Mutations at an antibody interface with excinuclease ABC subunit C

The surface covered by the binder comprised a stretch of β-strand and the neighbouring helical and loop segments towards the target's C-terminus, where hydrophobic side chains lay among acidic ones. The target was excinuclease ABC subunit C from Roseivirga, or possibly one domain of it, and the binder was an antibody Fv. All structures, and all gains, losses and neutral effects described here, were computational estimates rather than measurements.

Target sequence: MAYGGSVYILTNKNKTTLYTGVTSDLGARLRQHRNKAFPNSFTARYNLTVLVYMEHFSSIEEAIQREKAIKAKTRANKEKLIDSVNPNWDDLANEVLNW

Starting design: VH: EVQLLESGGGLVQPGGSLRLSCAASGFHLFVYDMSWVRQAPGKGLEWVSAIEGPRGTTYYADSVKGRFTISRDNSKNTLYLQMNSLRAEDTAVYYCAKSKLFKNVLAFWGQGTLVTVSS VL: DIQMTQSPSSLSASVGDRVTITCRASQSISSYLNWYQQKPGKAPKLLIYAASKLASGVPSRFSGSGSGTDFTLTISSLQPEDFATYYCQQDYSYPFTFGQGTKVEIK

Predicted structure:
């Protein structure tokens, strides 16, 4: 715990569905999403494999509070958040999975 | 492959201004903490400024606070250092540097751009 | 600000020598200590991070140790390409200060 927590947003290939999550280990979590470790989960059922936003905190408690704040946003405001840092909506997963 | 290319250095008079650029390729700049570090001729390394990844919080050494502004344009994948009210002691090679993911260590450095502040 | 003091400021050594450089922080920085190598006319290169973790591509003759305030970089058998200036840096708190450098020269 040592190492904090991450808030992230996933989308599908067509960018029609957004999912906000929080985890203590973003690399492991992304591998789980890609391997469909939980095939009945929302992210598996809607093929949400594209990582478009991430934010790291020194404590998991801070990350959880940030996740709640992001989840409370409208779709339009989530899009503004993503656009503010990742205007091309590039998949950021390789930044995480290669480290 | 990770690449960092600094530009914008040159000769400037005291009191003048200069903007440095650092073009990044091979990674998404906003994901990482990015820093400027300088080295005066014949001297050691001095950390100057940093901008945190997605949050974009900025930090400055006391020697440059109020005069220098770090910023970025995420759509161009480019980091900037606006330097105002330049002084002779600002003469240095300025490096931009990329952190490791979620860490502050400066894992990759550009080759630097020389700023000379002289009458 | 956390001051970083390196010792020695310079040293002369022969190929094959064991070289030890120390770095002291003015307050505890846990293990948030990095080592960089810089050759003349080139940018610094990361050697060691988190006090003891070897950066990718760095030869195993380099090692780091310490925590708290006292840290050591060791080169077990000095090679011709290791003649350079070495810097420690704390990344515990802003500003992320560097030591003054240790120049390693050929004897």
């Amino acid at each position: 715990m040592a190492y904090g927590g991450s808030v992230y947003i996933l989308t599908n290939k067509n960018k029609t569905t957004l999912y906000t999550g929080v985890t203590s280990d973003l690399g492991a979590r992304l591998r789980q999403h890609r391997n469909k470790a939980f095939p009945n989960s929302f992210t598996a059922r809607y093929n949400l494999t594209v990582l478009v936003y991430m934010e790291h905190f020194s404590s998991i408690e801070e990350a959880i509070q940030r996740e709640k704040a992001i989840k409370a946003k409208t779709r339009a405001n989530k899009e503004k958040l993503i656009d503010s840092v990742n205007p091309n909506w590039d998949d950021l997963a390789n930044e995480v999975l290669n480290w | 492959e990770v690449q960092l290319l600094e530009s914008g250095g040159g000769l400037v008079q005291p009191g003048g201004s200069l903007r440095l650029s650092c073009a990044a390729s091979g990674f998404h700049l906003f994901v990482y903490d990015m820093s400027w570090v300088r080295q005066a001729p014949g001297k050691g390394l001095e950390w100057v400024s940093a901008i945190e990844g997605p949050r974009g919080t900025t930090y400055y050494a006391d020697s440059v606070k109020g005069r220098f502004t770090i910023s970025r344009d995420n759509s161009k994948n480019t980091l900037y250092l606006q330097m105002n009210s330049l002084r002779a002691e600002d003469t240095a090679v300025y490096y931009c540097a990329k952190s490791k993911l979620f860490k502050n260590v400066l894992a990759f450095w550009g080759q630097g751009t020389l700023v000379t502040v002289s009458s | 600000d956390i001051q970083m003091t390196q010792s020695p400021s310079s040293l002369s050594a022969s190929v094959g020598d064991r070289v030890t450089i120390t770095c002291r922080a003015s307050q505890s920085i846990s293990s948030y200590l990095n080592w960089y190598q810089q050759k003349p006319g080139k940018a610094p290169k990361l050697l060691i991070y988190a006090a003891s973790k070897l950066a990718s591509g760095v030869p195993s003759r380099f090692s780091g140790s310490g925590s708290g305030t006292d840290f050591t970089l060791t080169i077990s058998s000095l090679q011709p390409e290791d003649f350079a200036t070495y810097y420690c840096q704390q990344d515990y708190s802003y500003p992320f200060t560097f030591g003054q450098g240790t120049k390693v020269e050929i004897k």

Residues were numbered sequentially along each chain, without an antibody numbering scheme. The prefixes H: and L: mark the binder's heavy and light chains, and unprefixed residues belong to the target.

In the starting model, H:His28, H:Phe30, H:Val31 and H:Tyr32 of CDR-H1 lay across a patch that included Met54, Val85, Asp90, Leu92 and Glu95. H:Arg55 of CDR-H2 formed a salt bridge with Glu55, and the framework residue H:Asn74 met Val85. From CDR-H3, H:Leu101 rested against Val96 and Trp99, and H:Phe102 against His56.

In the first trial, H:F30W with H:L101G was predicted to be beneficial for binding, relative to the starting design. The tryptophan kept the phenylalanine's contacts with Val85, Asn86 and Leu92, reached Tyr53, and hydrogen-bonded to the backbone of Val85, as an indole can and a phenyl ring cannot. The glycine gave up Val96 and only grazed Trp99, while H:Val31 drew away from Leu92 and Glu95. The larger ring was a plausible source of the gain, but neither mutation was tried alone. Both were carried forward into the running best.

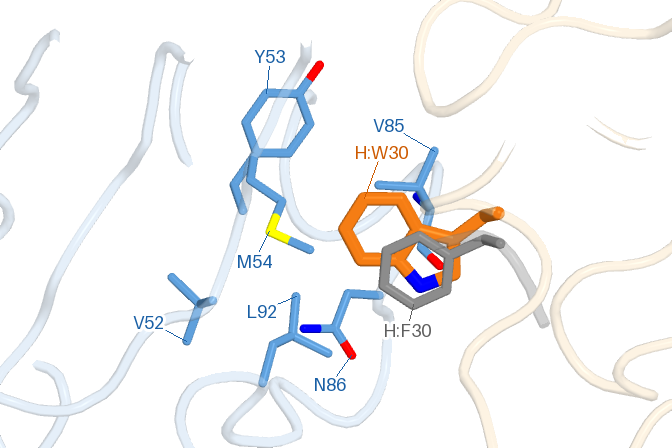
H:F30W beside Tyr53, Val85, Asn86 and Leu92, with the old side chain in gray, the new one in orange and target residues in blue. These views use one predicted model apiece and draw its polar contacts as dashes; the description keeps to bonds found in a majority of the models.

The main point about H:F102W was that it left the predicted interaction with the target essentially unchanged. Like the phenylalanine, this CDR-H3 tryptophan lay against His56 and Trp99. It also reached Tyr3, and H:Val31 regained Leu92. The site apparently had room for a larger aromatic ring without rewarding it, and the phenylalanine stayed.

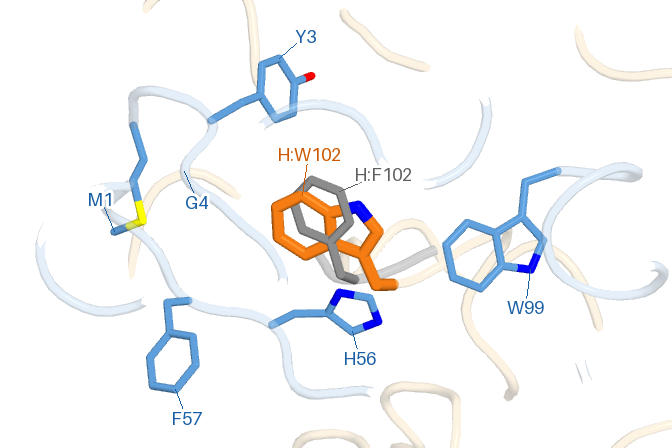
H:F102W with Tyr3, His56, Phe57 and Trp99.

When H:N104K was made in CDR-H3, binding was expected to be better. Neither asparagine nor lysine touched the target consistently, and the contact gained lay elsewhere, between H:Val31 and Trp99. Added positive charge may have suited this acidic surface, but local contacts did not explain the gain. The lysine joined the running best.

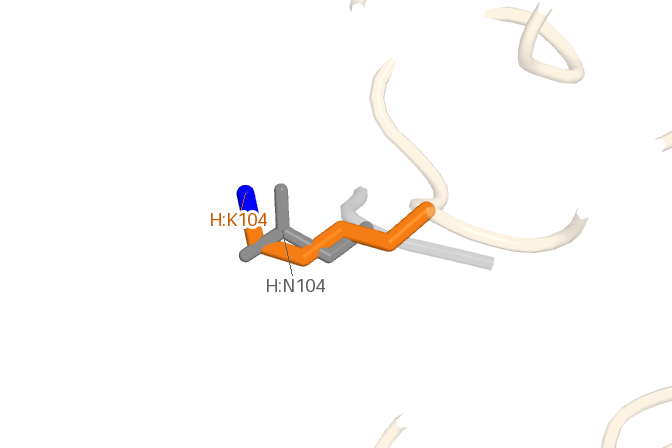
H:N104K, with no target residue near enough to be drawn.

The H:P54R variant was predicted to show weaker binding than the running best. In CDR-H2, the proline had rested against Glu55. The arginine kept that contact, added Tyr53 and Val85, and hydrogen-bonded to Tyr53, but it also brought its positive charge close to Arg66. Meanwhile H:Val31 lost Trp99 and H:Arg55 lost Phe57. Repulsion and the disturbance of nearby packing may have outweighed the new contacts, and the mutation was dropped.

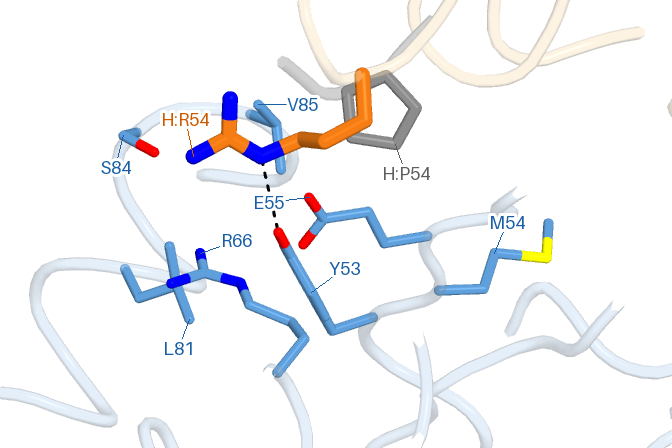
H:P54R among Tyr53, Glu55, Arg66 and Val85.

The H:Y32F variant was, as modelled, a far weaker binder than the running best. The CDR-H1 tyrosine had both packed against and hydrogen-bonded to Glu95 and Trp99, whereas phenylalanine scarcely reached Glu95 and no longer met Trp99. New packing of H:His28 against Glu95 did not compensate. Because the side chains differ only by a hydroxyl, that group probably both supplied the polar interactions and held the ring in place. The tyrosine was retained.

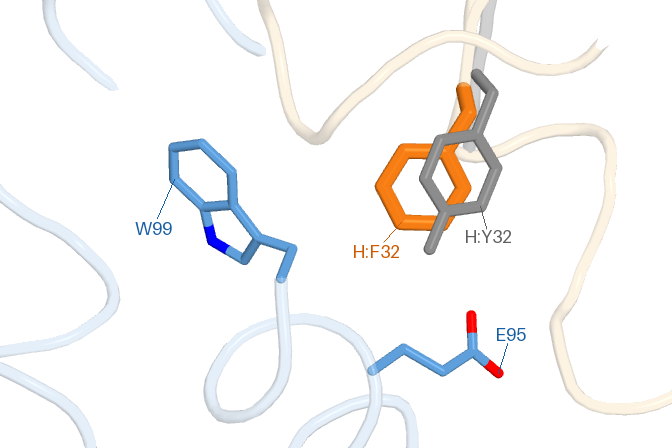
H:Y32F with Glu95 and Trp99.

H:H28R, also in CDR-H1, was computed to be detrimental to binding, relative to the running best. Histidine had hydrogen-bonded to Asp90 and Glu95 and lain against Asp90 and Leu92. Arginine formed salt bridges with the same acids and kept Leu92, but the packing with Asp90 and a backbone hydrogen bond to Glu95 disappeared, as did the contact of H:Trp30 with Tyr53. The fit of the compact imidazole seemed to matter more than complementary charge, and the histidine remained.

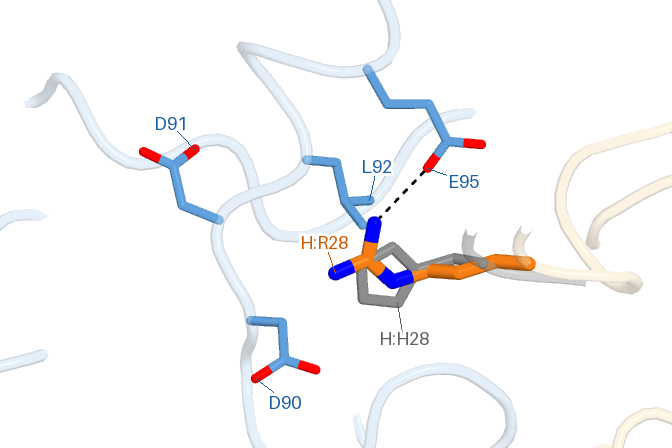
H:H28R beside Asp90, Leu92 and Glu95.

For H:G101A, the finding was that the computed interaction stayed much as it was. The added methyl group settled against Trp99, which glycine had only brushed. In the framework, H:Asn74 gained a hydrogen bond to the Val85 backbone and H:Ser75 met Pro87, while in CDR-H2 H:Arg55 lost Phe57. These changes brought no evident net benefit, so the running best kept its glycine.

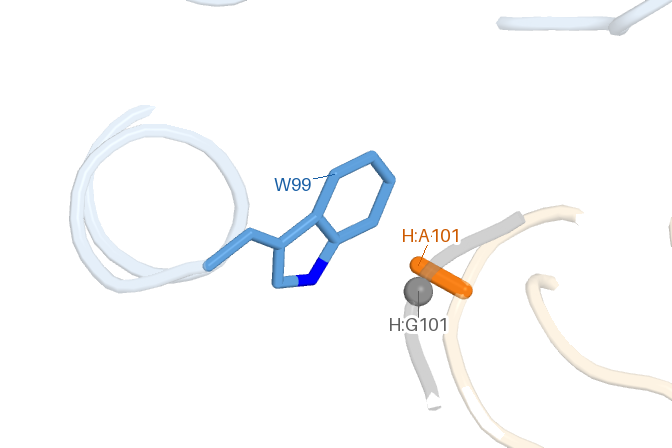
H:G101A next to Trp99.

When H:Y32W and H:P54G were made together, binding was expected to be much poorer. The tryptophan hydrogen-bonded to Glu95 and covered Glu95, Val96 and Trp99, but lacked the tyrosine's hydrogen bond to Trp99. The glycine made only glancing contact with Met54, Glu55 and Val85. H:His28 gained packing with Glu95, and H:Val31 lost Trp99. The missing hydrogen bond and a more flexible CDR-H2 could each have contributed, and this trial could not separate them. Neither mutation was kept.

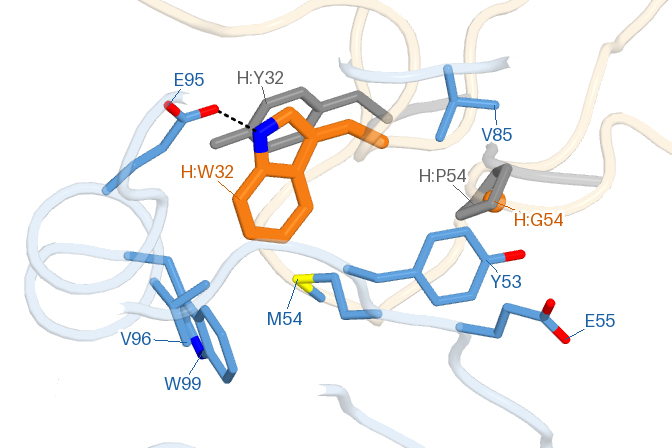
H:Y32W and H:P54G with Met54, Glu55, Val85, Glu95, Val96 and Trp99.

The H:D33L variant was predicted to bind more strongly than the running best. This CDR-H1 position had no lasting contact with the target as either aspartate or leucine, although H:Trp30 gained Met54 and H:Arg55 lost Phe57. Any explanation was therefore indirect: removing a negative charge may have eased the approach to an acidic surface, or leucine may have seated the loop differently. The mutation was carried forward.

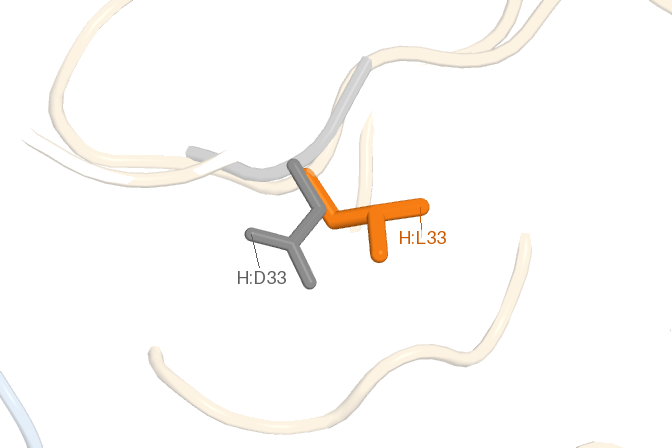
H:D33L, with no target residue close enough to appear.

The H:P54A variant was little different from the running best in modelled binding. By this stage the proline lay against Tyr53, Glu55 and Val85, and alanine kept only Tyr53. The proline ring and its additional contacts thus appeared dispensable, although alanine offered no advantage and was not adopted.

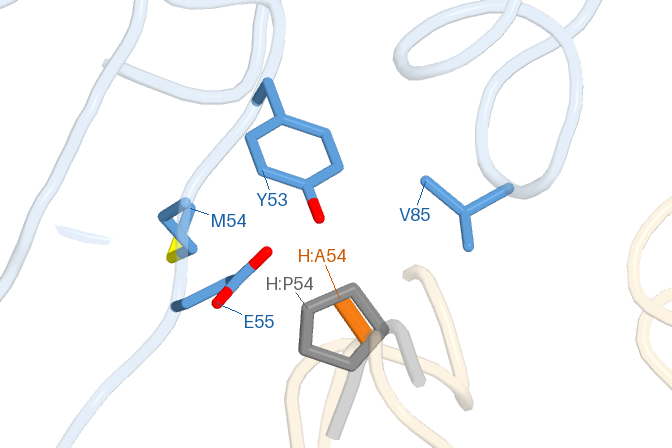
H:P54A with Tyr53, Met54, Glu55 and Val85.

H:Y32W on its own was predicted to be detrimental to binding, relative to the running best. Tryptophan again kept the hydrogen bond to Glu95 and added packing with Val96, but lost the hydrogen bond to Trp99. H:His28 gained packing with Glu95, whereas H:Trp30 lost Met54, H:Val31 lost Trp99 and H:Phe102 lost Leu26, as though the bulkier ring had displaced its neighbours. The penalty was smaller than in combination with H:P54G, hinting at a cost from that glycine, although the running best had changed in between. The tyrosine stayed.

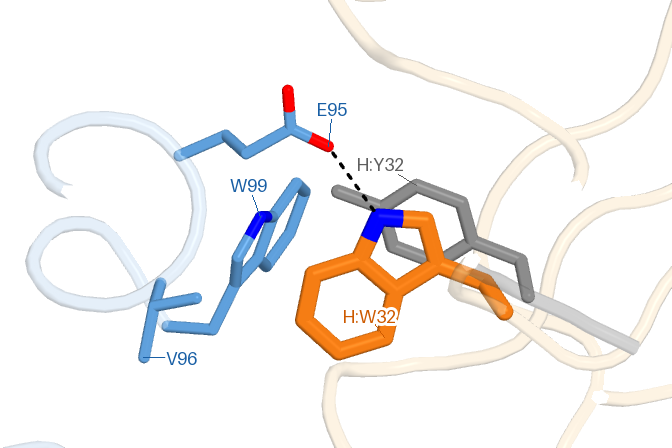
H:Y32W beside Glu95, Val96 and Trp99.

The point to note about L:Y32E was that it left the predicted interaction about the same. Neither tyrosine nor glutamate at this CDR-L1 position engaged the target steadily, which probably explained why so large a chemical change mattered so little. It was not taken forward.

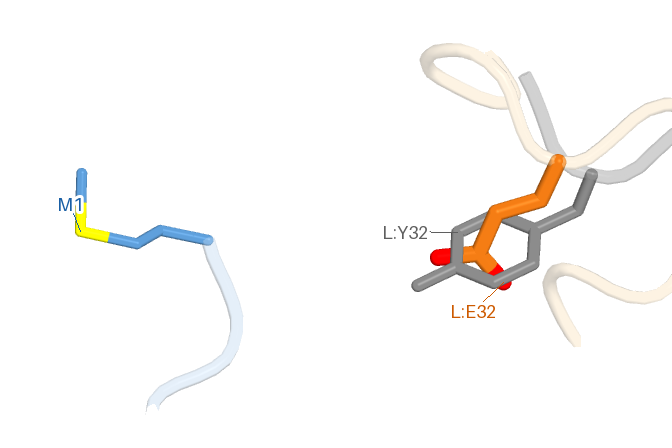
L:Y32E with Met1 of the target.

With H:R55S and H:F102G both made, binding was expected to be poorer. Serine hardly reached Glu55, so the salt bridge was lost, although so was the arginine's unfavourable proximity to Arg66. The phenylalanine had by now nestled among Leu26, Met54, His56 and Trp99, whereas glycine merely skimmed His56 and Trp99. H:Trp30 also lost Met54. Either the broken ion pair or the vacated hydrophobic site could have accounted for the decline, and both mutations were discarded.

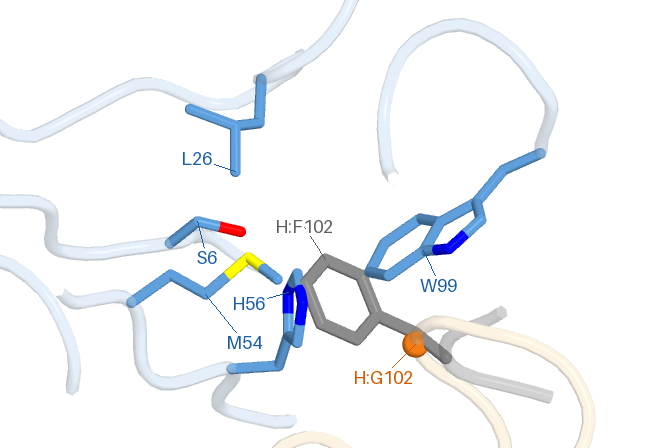
H:F102G among Leu26, Met54, His56 and Trp99.

The variant carrying H:W30Y and H:F102E was predicted to show far weaker binding than the running best. Tyrosine kept Met54, Val85 and Leu92 but lost Tyr53 and Asn86, and it hydrogen-bonded to the backbone of Met54 instead of Val85. Of the phenylalanine's partners, glutamate retained only Trp99. A carboxylate in largely nonpolar surroundings was probably costly, and the smaller ring at H:30 may have been too, but their shares were unresolved. The running best was unchanged.

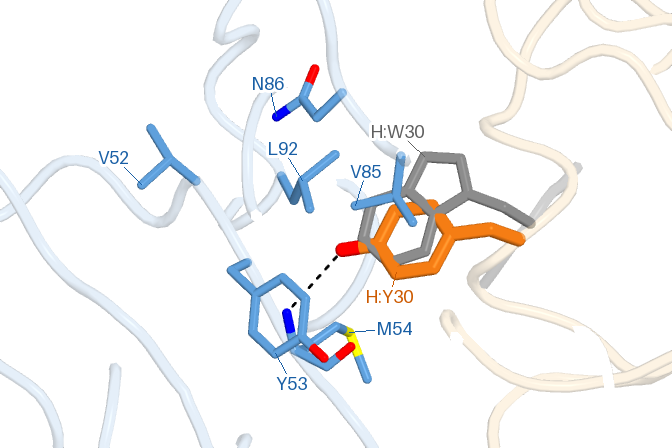
H:W30Y with Tyr53, Met54, Val85, Asn86 and Leu92.

The variant combining H:V31M and H:F102M was computed to bind on a par with the running best. In CDR-H1, methionine kept the valine's contact with Met54 and exchanged Trp99 for Leu92 and Glu95. In CDR-H3, methionine held His56 and Trp99 but released Leu26 and Met54. Both sites may have tolerated a flexible hydrophobic side chain, or a gain at one may have offset a loss at the other. Neither mutation was retained.

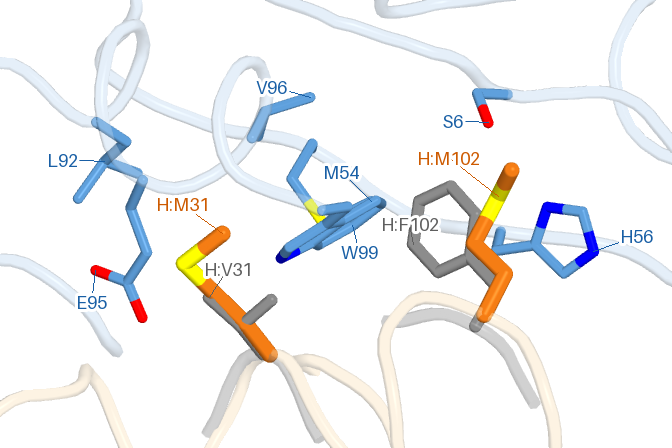
H:V31M and H:F102M with Met54, His56, Leu92, Glu95 and Trp99.

The best design overall carried H:F30W, H:D33L, H:L101G and H:N104K. It was predicted to bind far better than the starting design, and its interface was modelled with confidence.

Final design: VH: EVQLLESGGGLVQPGGSLRLSCAASGFHLWVYLMSWVRQAPGKGLEWVSAIEGPRGTTYYADSVKGRFTISRDNSKNTLYLQMNSLRAEDTAVYYCAKSKGFKKVLAFWGQGTLVTVSS VL: DIQMTQSPSSLSASVGDRVTITCRASQSISSYLNWYQQKPGKAPKLLIYAASKLASGVPSRFSGSGSGTDFTLTISSLQPEDFATYYCQQDYSYPFTFGQGTKVEIK

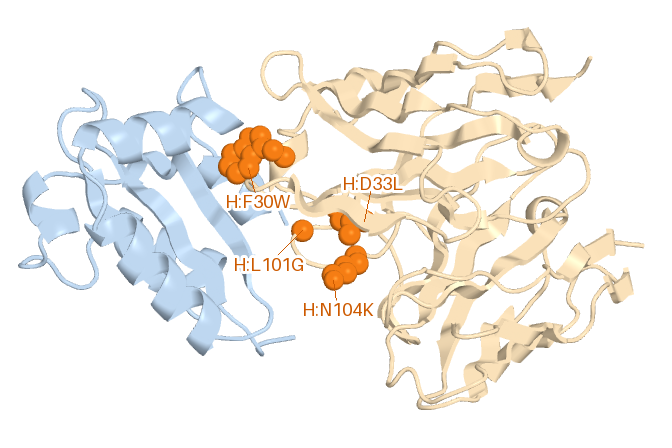
The whole final complex, with the target in pale blue, the binder in pale orange and the side chains that differ from the start as orange spheres.

Taken together, the predictions favoured an interface carried by the heavy chain and centred on CDR-H1. They preferred histidine at H:28, hydrogen-bonded to Asp90 and Glu95, and tyrosine at H:32, hydrogen-bonded to Glu95 and Trp99. The best design also had tryptophan at H:30 spanning Tyr53, Met54, Val85, Asn86 and Leu92, a hydrophobic residue at H:31 against Met54, arginine at H:55 paired with Glu55, and a large hydrophobic side chain at H:102 against His56 and Trp99, although the case for these rested mainly on paired mutations. Glycine or alanine served at H:101, and proline or alanine at H:54. Away from direct contact, leucine at H:33 and lysine at H:104 were favoured, each shifting the binder's net charge in the positive direction.

The predictions argued against removing the hydroxyl or enlarging the ring at H:32, against arginine at H:28 or H:54 despite the nearby acids, and, less certainly, against glycine at H:54 and glycine or glutamate at H:102. On this surface they favoured well-fitted hydrogen bonds and hydrophobic packing over simply adding contacts or salt bridges.